The target was an SCP domain-containing protein from Poaceae, possibly a single domain of it.

Target sequence: MGVPKLATIFLLGLPRAAAMALPSQAQNSPQDYVRLHNAARAAVGVGPVTWDPSVQAFAESYARQRAGDCRLIHSPNRDNLGENLFWGSAGKDWTAADAVNLWVGEKGDYNYASNSCAAGKVCGHYTQVVWRASTAIGCARVVCNEGRGVFITCNYKPAGNFNGQRPY

Starting minibinder: MTIVIRDEDFTIEVAALLDDDDDDDEAEELFNLLIDLIQQGDPERDRLIERLYERFGRRYFPDAGLVLYRLPDGAWAATRFR

Co-folded model of the target and the binder:
Amino acid sequence: MGVPKLATIFLLGLPRAAAMALPSQAQNSPQDYVRLHNAARAAVGVGPVTWDPSVQAFAESYARQRAGDCRLIHSPNRDNLGENLFWGSAGKDWTAADAVNLWVGEKGDYNYASNSCAAGKVCGHYTQVVWRASTAIGCARVVCNEGRGVFITCNYKPAGNFNGQRPY
Amino acid sequence: MTIVIRDEDFTIEVAALLDDDDDDDEAEELFNLLIDLIQQGDPERDRLIERLYERFGRRYFPDAGLVLYRLPDGAWAATRFR
Repeated sequence: MGVPKLATIFLLGLPRAAAMALPSQAQNSPQDYVRLHNAARAAVGVGPVTWDPSVQAFAESYARQRAGDCRLIHSPNRDNLGENLFWGSAGKDWTAADAVNLWVGEKGDYNYASNSCAAGKVCGHYTQVVWRASTAIGCARVVCNEGRGVFITCNYKPAGNFNGQRPY
Repeated sequence: MTIVIRDEDFTIEVAALLDDDDDDDEAEELFNLLIDLIQQGDPERDRLIERLYERFGRRYFPDAGLVLYRLPDGAWAATRFR
């Protein structure tokens, strides 16, 4: 029975049963990650990604390695996978949507016509999400040890973000 | 790099290094140090963290693909791509 913050749930007005699904899987399922990616891809006319259990296994193994420090360090043995990372501070139940929305939010700084990012900004999370040739994904979320927050990683197969190439 | 952040003079030094630095390794080390400070959750360091964040803003580390966010509800988040 681990439901220590019912008041927070009541303030949001969400159905109690959905909040009582306590494992974050109700908001962090493979389907949630795929839906969020595919919304961004559809917005630019790019075909959907599908969930790949082998890419998922890679992401899960790496997220477990990061649980001790929650650091935004890229995995060293990606086997030609793309990778988007997210960290969120303790005290908030960070979700797949939190991560993907920040990654996709870089769209506002991306100029498709010139295939460039606004000076001083970062666009590579967005371009990987909408990378046409990346057709399979796998993601993982871990609540880090000692209150260090939440770490989320998504891997993309094949990798995107090749220099000089447009995402779509 | 080992940086101990204790006062305003150090904070200014760190910000100046980031402003002039093209070195991805130094930028990444400073970013990770800021994240470590936030993760520690020490109230005595909140003012230092806020001053560092003000200097960085929504600091974009383009060569390292890093972004730091201060969200409206007071939470922190960060992202990184390869």

All structures and outcomes here were computed rather than measured, so each verdict reflects a predicted interface and not an assay.

## Mutant 1

Relative to the starting design, our first template, the predicted effect of p.Pro62Ala, p.Tyr69Val and p.Trp76Phe was to reduce binding. Val69 hardly reached target Leu102, against which the tyrosine had rested. Phe76 kept its contact with target Trp87 and its backbone hydrogen bonds to Ser89, while position 62 shifted from target Gly120 to Lys121. Binder Phe31 also left target Leu72, so lost hydrophobic packing was a plausible cause.

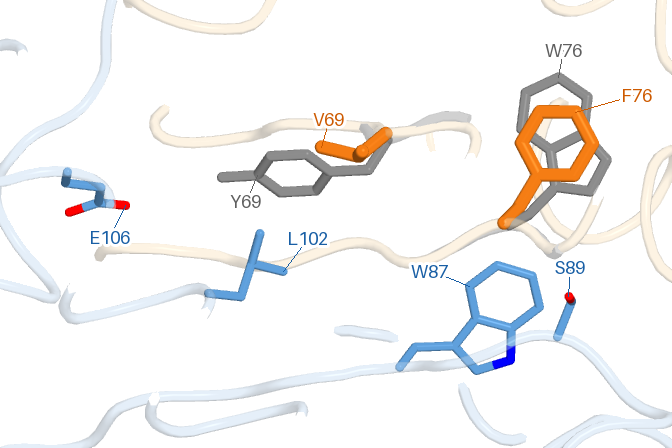
The p.Trp76Phe and p.Tyr69Val sites with target Trp87, Ser89 and Leu102, old side chains in gray, new ones in orange and target residues in blue. In every panel, a dashed line is a polar contact in that particular model; the discussion ignores those that don't recur across predictions.

## Mutant 2

With p.Asn32His, p.Leu66Gln and p.Arg80Glu, the complex was predicted to form far less readily. Glu80, in the binder's fourth strand, still lay against target Leu72, His74 and Leu85 but lost the arginine's hydrogen bond to the Leu72 backbone. A carboxylate may have been poorly accommodated beside those leucines. His32 stayed on target Arg71, and Gln66 gave up only a marginal contact with target Val122.

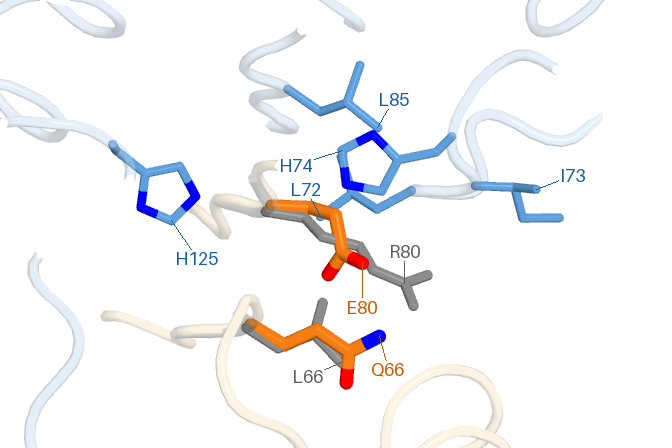
The p.Arg80Glu and p.Leu66Gln sites with target Leu72, His74 and Leu85.

## Mutant 3

Carrying p.Phe61His, p.Pro62Ser and p.Phe81Ile, the binder was expected to bind much worse. Position 61 had no stable target contact either way, and Ser62 traded target Gly120 for a glancing touch on Lys121. Ile81 retained the backbone hydrogen bonds to target His74 and His125 and the packing on Val122, Gly124 and His125. The contacts explained little, though a branched side chain may have covered that surface less well than a flat ring.

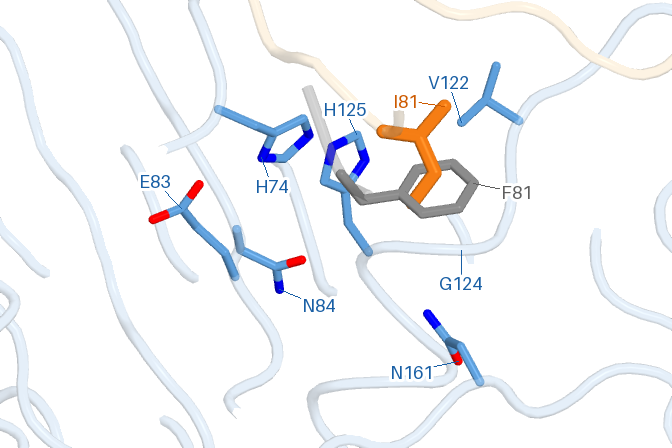
The p.Phe81Ile site with target His74, Val122, Gly124 and His125.

## Mutant 4

What p.Trp76Asn, p.Phe81His and p.Arg82Met did to predicted binding was to cut it sharply, leaving no reliably placed complex. In the template, Trp76 lay on target Trp87, Phe81 on target Val122, Gly124 and His125, and Arg82 on target His74. Making both aromatic positions more polar may have weakened the fourth strand at both ends.

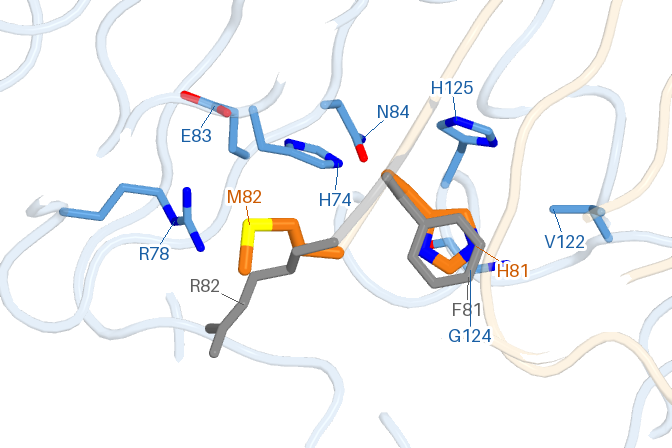
The p.Phe81His and p.Arg82Met sites with target His74, Arg78, Val122 and His125.

## Mutant 5

After p.Asn32Ser, p.Ala78Tyr and p.Arg82Met, the modelled complex formed less readily. Locally, things looked attractive: Ser32 hydrogen-bonded to target Arg71, Tyr78 reached target Leu72 and Trp87, and Met82 removed a positive charge beside target Arg78. But in the binder's first helix, Phe31, Ile35 and Gln39 lost their packing on target Leu72, Trp87 and Arg148, respectively. The tyrosine may have taken space that the helix needed.

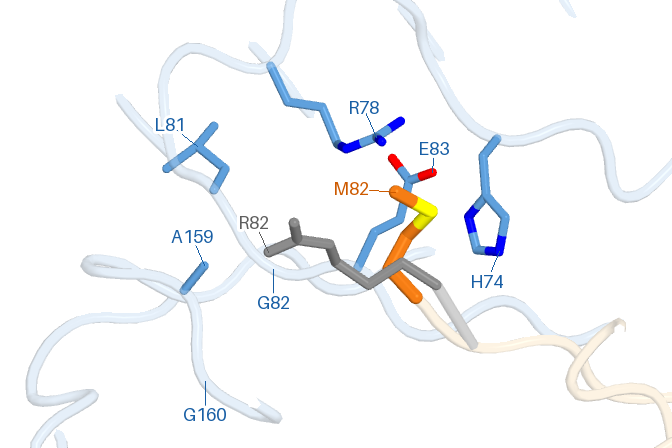
The p.Arg82Met site with target His74, Arg78 and Glu83.

## Mutant 6

With p.Trp76Leu, p.Arg80Met and p.Arg82His in place, predicted binding was far worse. The backbone hydrogen bonds to target Ser89, Leu85 and Glu83 survived, and His82 replaced a like-charge approach to target Arg78 with a hydrogen bond. Met80 could not donate to the target Leu72 backbone, and Leu76 offered target Trp87 a smaller, nonaromatic surface. Strand pairing alone was apparently not enough.

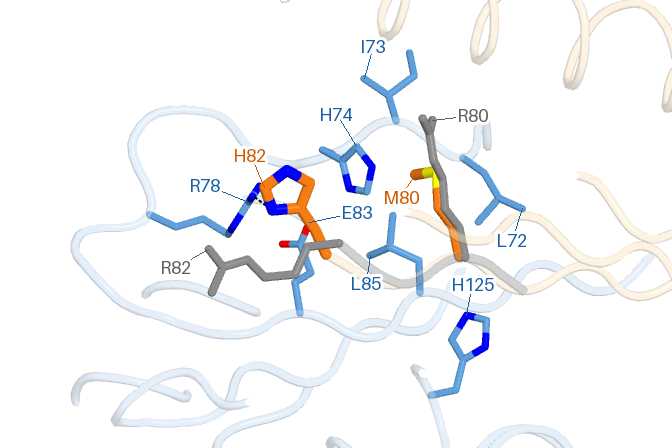
The p.Arg80Met and p.Arg82His sites with target Leu72, His74, Arg78 and Leu85.

## Mutant 7

The computed effect of p.Gln39Glu, p.Ala77Phe and p.Ala78Ile was a large loss of binding, with no dependable pose. Gln39 had touched target Trp87 and hydrogen-bonded to Arg148, Ala77 had sat against target Phe86 and Trp94, and Ala78 had paired with the target Trp87 backbone. Enlarging two adjacent alanines could have held the strand away from its partner, though the glutamate could not be excluded.

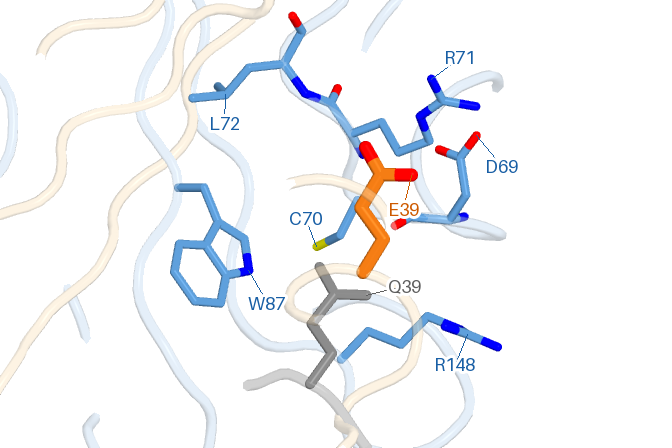
The p.Gln39Glu site laid onto the template's pose, with target Trp87 and Arg148.

## Mutant 8

Given p.Phe61Val, p.Leu66Ala and p.Val67Ile, the complex was expected to form less readily. Position 61 remained off the target, Ala66 still grazed target Val122, and Ile67 packed on it as the valine had. The first helix even gained contacts with target Leu72 and Asp69. The interface offered no explanation; shrinking two hydrophobic residues might have loosened the binder's own core.

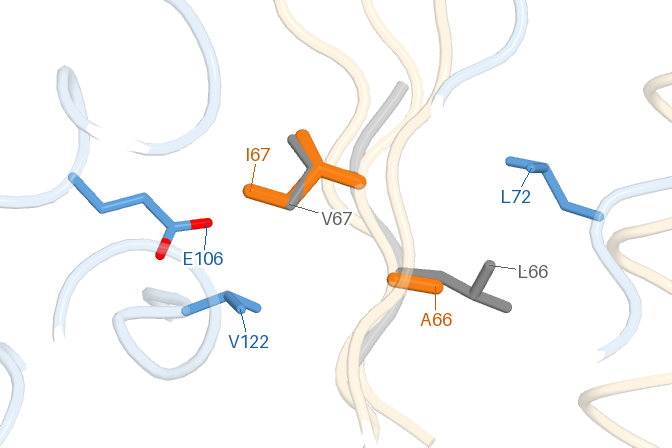
The p.Val67Ile and p.Leu66Ala sites with target Leu72, Glu106 and Val122.

## Mutant 9

With p.Ile35Leu, p.Arg80Ser and p.Phe81Tyr, the binder was predicted to bind better, and this mutant became the template. Leu35 and Tyr81 kept their predecessors' contacts. Ser80 lost the hydrogen bond to the target Leu72 backbone but made one to His74. In the first helix, Asn32 now bonded to that Leu72 backbone and Glu28 engaged target Ile73 and His74, although Phe31 left Leu72. The small serine may have let the helix settle against this target loop, but no substitution was tested alone.

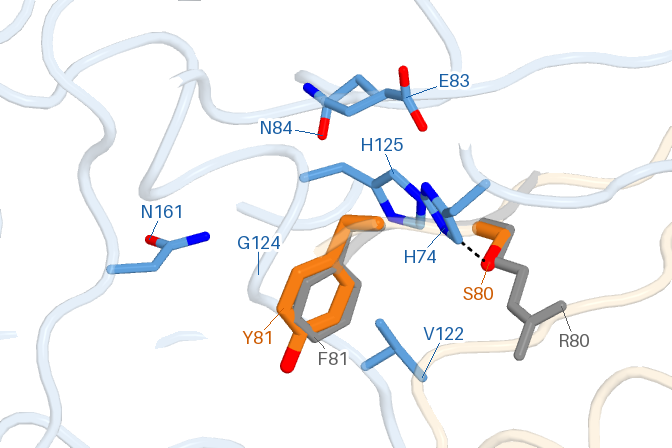
The p.Arg80Ser and p.Phe81Tyr sites with target His74, Val122, Gly124 and His125.

## Mutant 10

Against the new template, p.Trp76Phe, p.Ala78Arg and p.Ser80Phe greatly reduced predicted binding, and the binder could not be placed with confidence. Trp76 had packed on target Trp87 and Ser89, while Ala78 and Ser80 had paired with the target Trp87 and Leu85 backbones. Two bulky side chains on the same face of the strand probably crowded that pairing, and phenylalanine could not replace the serine's bond to target His74.

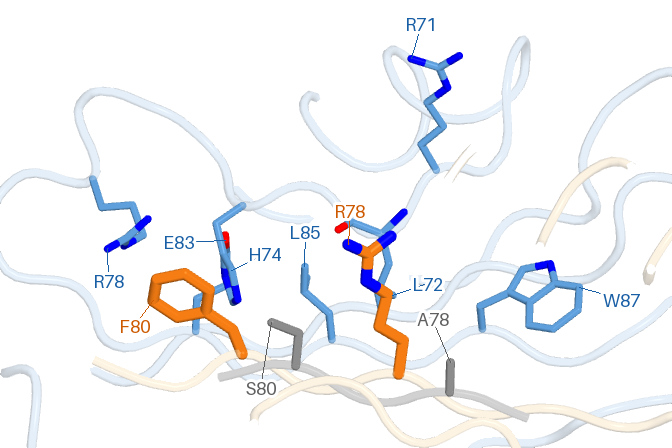
The p.Ser80Phe and p.Ala78Arg sites laid onto the template's pose, with target Leu72, His74, Leu85 and Trp87.

## Mutant 11

Once the template took p.Asp36Glu, p.Tyr60Leu and p.Trp76Phe, the modelled complex formed much less readily. Glu36 lost the aspartate's salt bridge to target Arg71 and only brushed Arg148. Phe76 stayed on target Trp87 but no longer packed on Ser89, suggesting that the larger indole mattered. Position 60 had no stable target contact, so any effect there was presumably indirect.

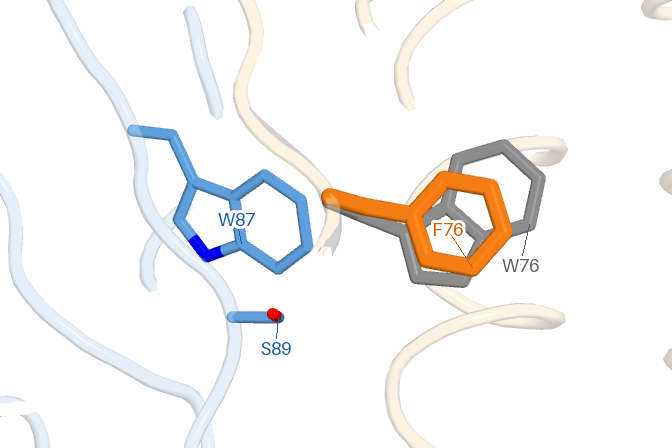
The p.Trp76Phe site with target Trp87 and Ser89.

## Mutant 12

Bearing p.Glu28Asp, p.Leu66Val and p.Tyr81Thr, the binder was expected to bind worse. Asp28, one methylene shorter, no longer reached target Ile73 or the His74 backbone. Thr81 kept its backbone hydrogen bonds but lost target Val122, as did Val66. Binder Asn32 also stopped packing on target Leu72. All three side chains had shrunk, and lost reach was the simplest reading.

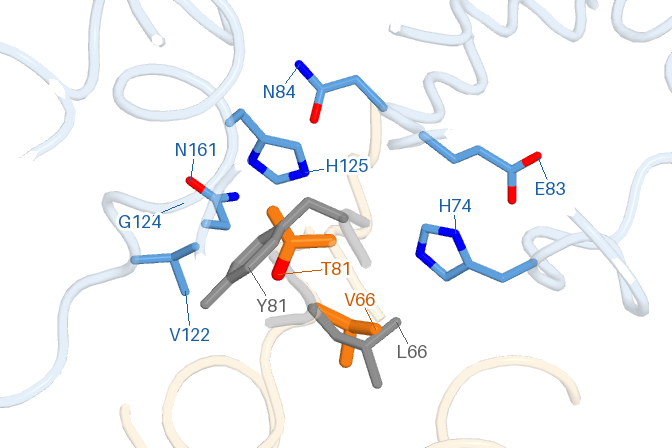
The p.Tyr81Thr and p.Leu66Val sites with target His74, Val122, Gly124 and His125.

## Mutant 13

What p.Gln39Asn, p.Leu71Ile and p.Thr79Val did to computed binding was to reduce it steeply. Ile71 stayed on target Trp94, and Val79 added target Phe86 to the threonine's contacts with Leu102, Trp103 and His125. The shorter Asn39 bonded to the backbones of target Ala90 and Arg148 instead of Cys70. Binder Ile38 left target Trp87, and Glu28 lost its bond to target His74, hinting that the first helix had shifted.

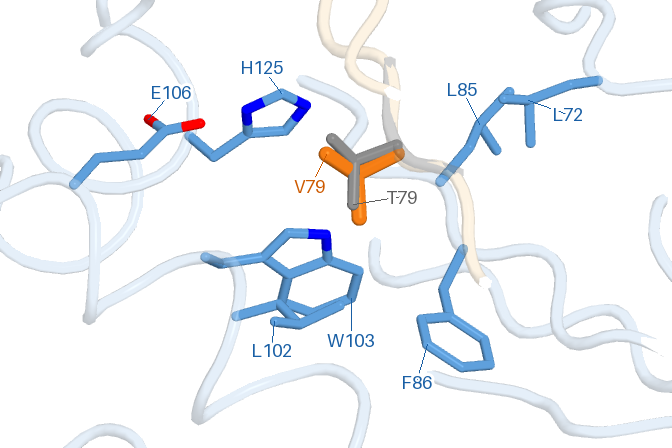
The p.Thr79Val site with target Phe86, Leu102, Trp103 and His125.

## Mutant 14

With p.Pro62Ala, p.Leu66Ile and p.Val67Arg, the complex was predicted to form more readily, and all three were carried into the next template. The local contacts did not explain this. Ala62 and Ile66 only skimmed the target around Val122, and Arg67 exchanged packing on Val122 for a like-charge approach to target Lys121. Farther away, binder Phe31 regained target Leu72 and Leu35 added target Arg71, so a better-seated first helix was one possibility.

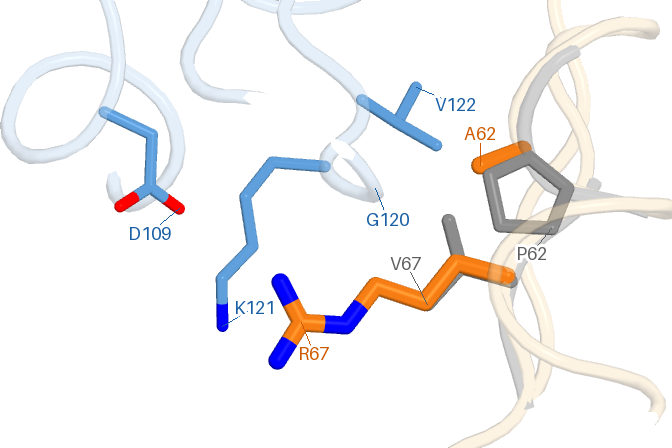
The p.Pro62Ala and p.Val67Arg sites with target Gly120, Lys121 and Val122.

## Mutant 15

With p.Ala75His, p.Trp76His and p.Ala78Trp in place, the binder was expected to bind far worse than this template. His75 added hydrogen bonds to target Ser89 and Ala90, but His76 lost the packing on target Trp87 and Ser89. Trp78 now touched that Trp87, while binder Asn32 lost packing on target Leu72 and Gln39 its bond to target Cys70. As in mutant 5, bulk at position 78 may have disturbed the helix.

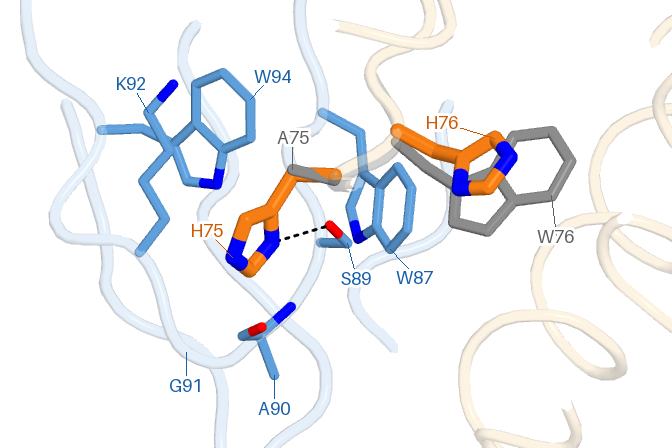
The p.Ala75His and p.Trp76His sites with target Trp87, Ser89, Ala90 and Trp94.

## Mutant 16

The predicted effect of p.Leu35Ile, p.Arg59Tyr and p.Ala78Asp was a severe drop in binding, with no trustworthy pose. Leu35 had packed on target Arg71 and Trp87, but isoleucine had worked there in the starting design, and Arg59 had only grazed target Ala119 and Gly120. Asp78 was the likeliest cause, placing a charged, poor strand former beside target Trp87.

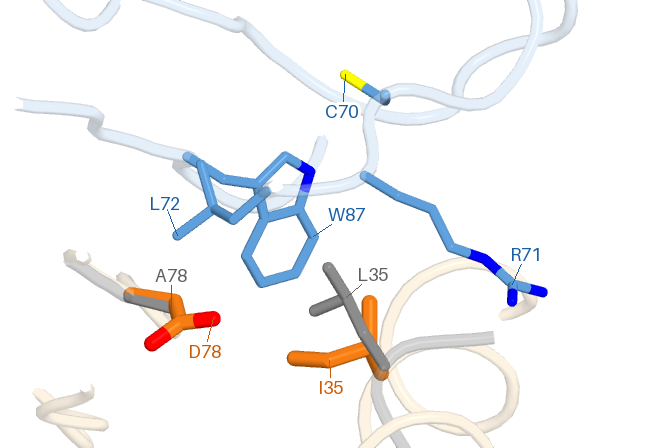
The p.Ala78Asp and p.Leu35Ile sites laid onto the template's pose, with target Arg71, Leu72 and Trp87.

## Mutant 17

After p.Asp36Glu, p.Gln39Met and p.Thr79Val, the modelled complex formed about as readily, and the template was retained. Glu36 moved the salt bridge from target Arg71 to Arg148, Met39 replaced hydrogen bonds to target Cys70 and Arg148 with packing, and Val79 again added target Phe86. These exchanges may have balanced out. The result also suggested that p.Asp36Glu and p.Thr79Val had not by themselves caused the large losses in mutants 11 and 13.

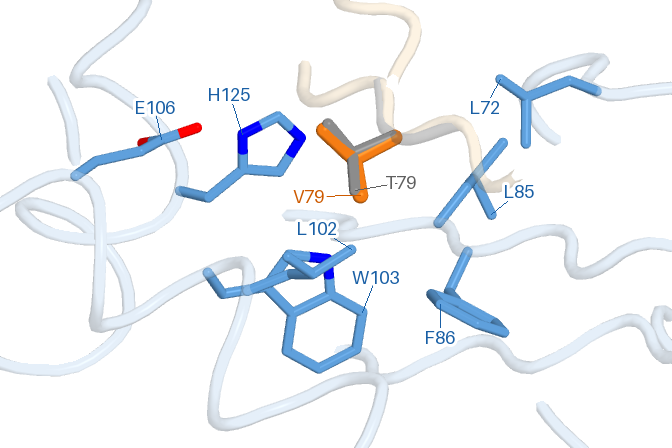
The p.Thr79Val site with target Phe86, Leu102, Trp103 and His125.

## Mutant 18

Carrying p.Leu35Ser, p.Asp73Leu and p.Tyr81Thr, the binder was predicted to bind much worse, and no convincing pose emerged. The substitutions removed the leucine resting on target Arg71 and Trp87, the aspartate paired with target Lys92, and the ring covering target Val122, Gly124 and His125. Weakening three separate anchors was probably more than the interface could absorb.

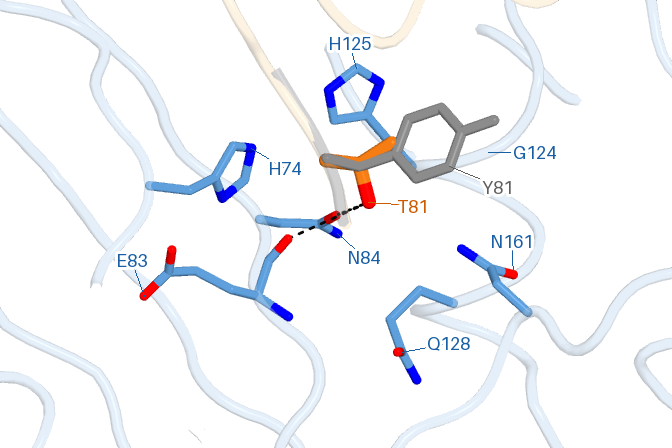
The p.Tyr81Thr site with target His74, Gly124 and His125.

## The design and its target

The best design was mutant 14, which combined p.Ile35Leu, p.Pro62Ala, p.Leu66Ile, p.Val67Arg, p.Arg80Ser and p.Phe81Tyr. It had a confidently modelled interface and was predicted to bind better than the start.

Final sequence: MTIVIRDEDFTIEVAALLDDDDDDDEAEELFNLLLDLIQQGDPERDRLIERLYERFGRRYFADAGIRLYRLPDGAWAATSYR

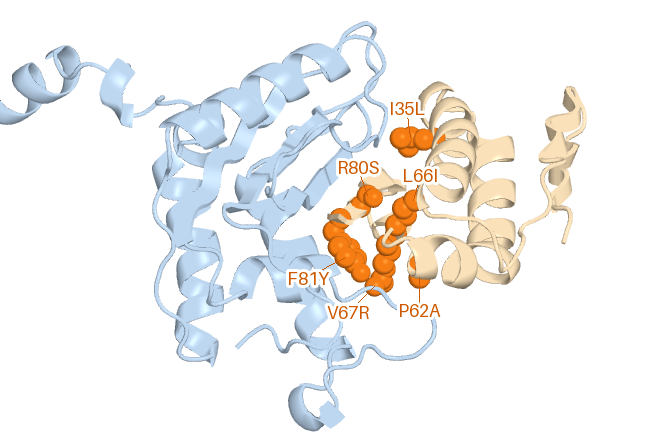
The whole final complex, with the target in pale blue, the binder in pale orange and side chains differing from the start as orange spheres.

The predictions favored a binder whose fourth strand paired with the target backbone from Glu83 to Ser89. Along that strand, they favored tryptophan at 76 against target Trp87, alanines at 77 and 78, serine at 80 beside target His74, and tyrosine or phenylalanine at 81 over target Val122, Gly124 and His125. Position 79 appeared to accept threonine or valine. Nearby, binder Tyr69 covered target Leu102, Leu71 met target Trp94, and Asp73 paired with target Lys92.

The first helix supplied the other main surface. There the favored designs had hydrophobic residues at 31, 35 and 38 against target Leu72 and Trp87, a glutamate at 28 long enough to reach target His74, and an acid at 36 facing a target arginine. Position 39 seemed to need the length of glutamine or methionine.

Since substitutions always came in threes, each preference remained an inference. Still, every mutant that replaced binder Trp76, enlarged Ala78 or removed the six-membered ring at 81 was predicted to bind worse. The predictions argued against those changes, and against adding contacts along the strand at the expense of the helix beside it.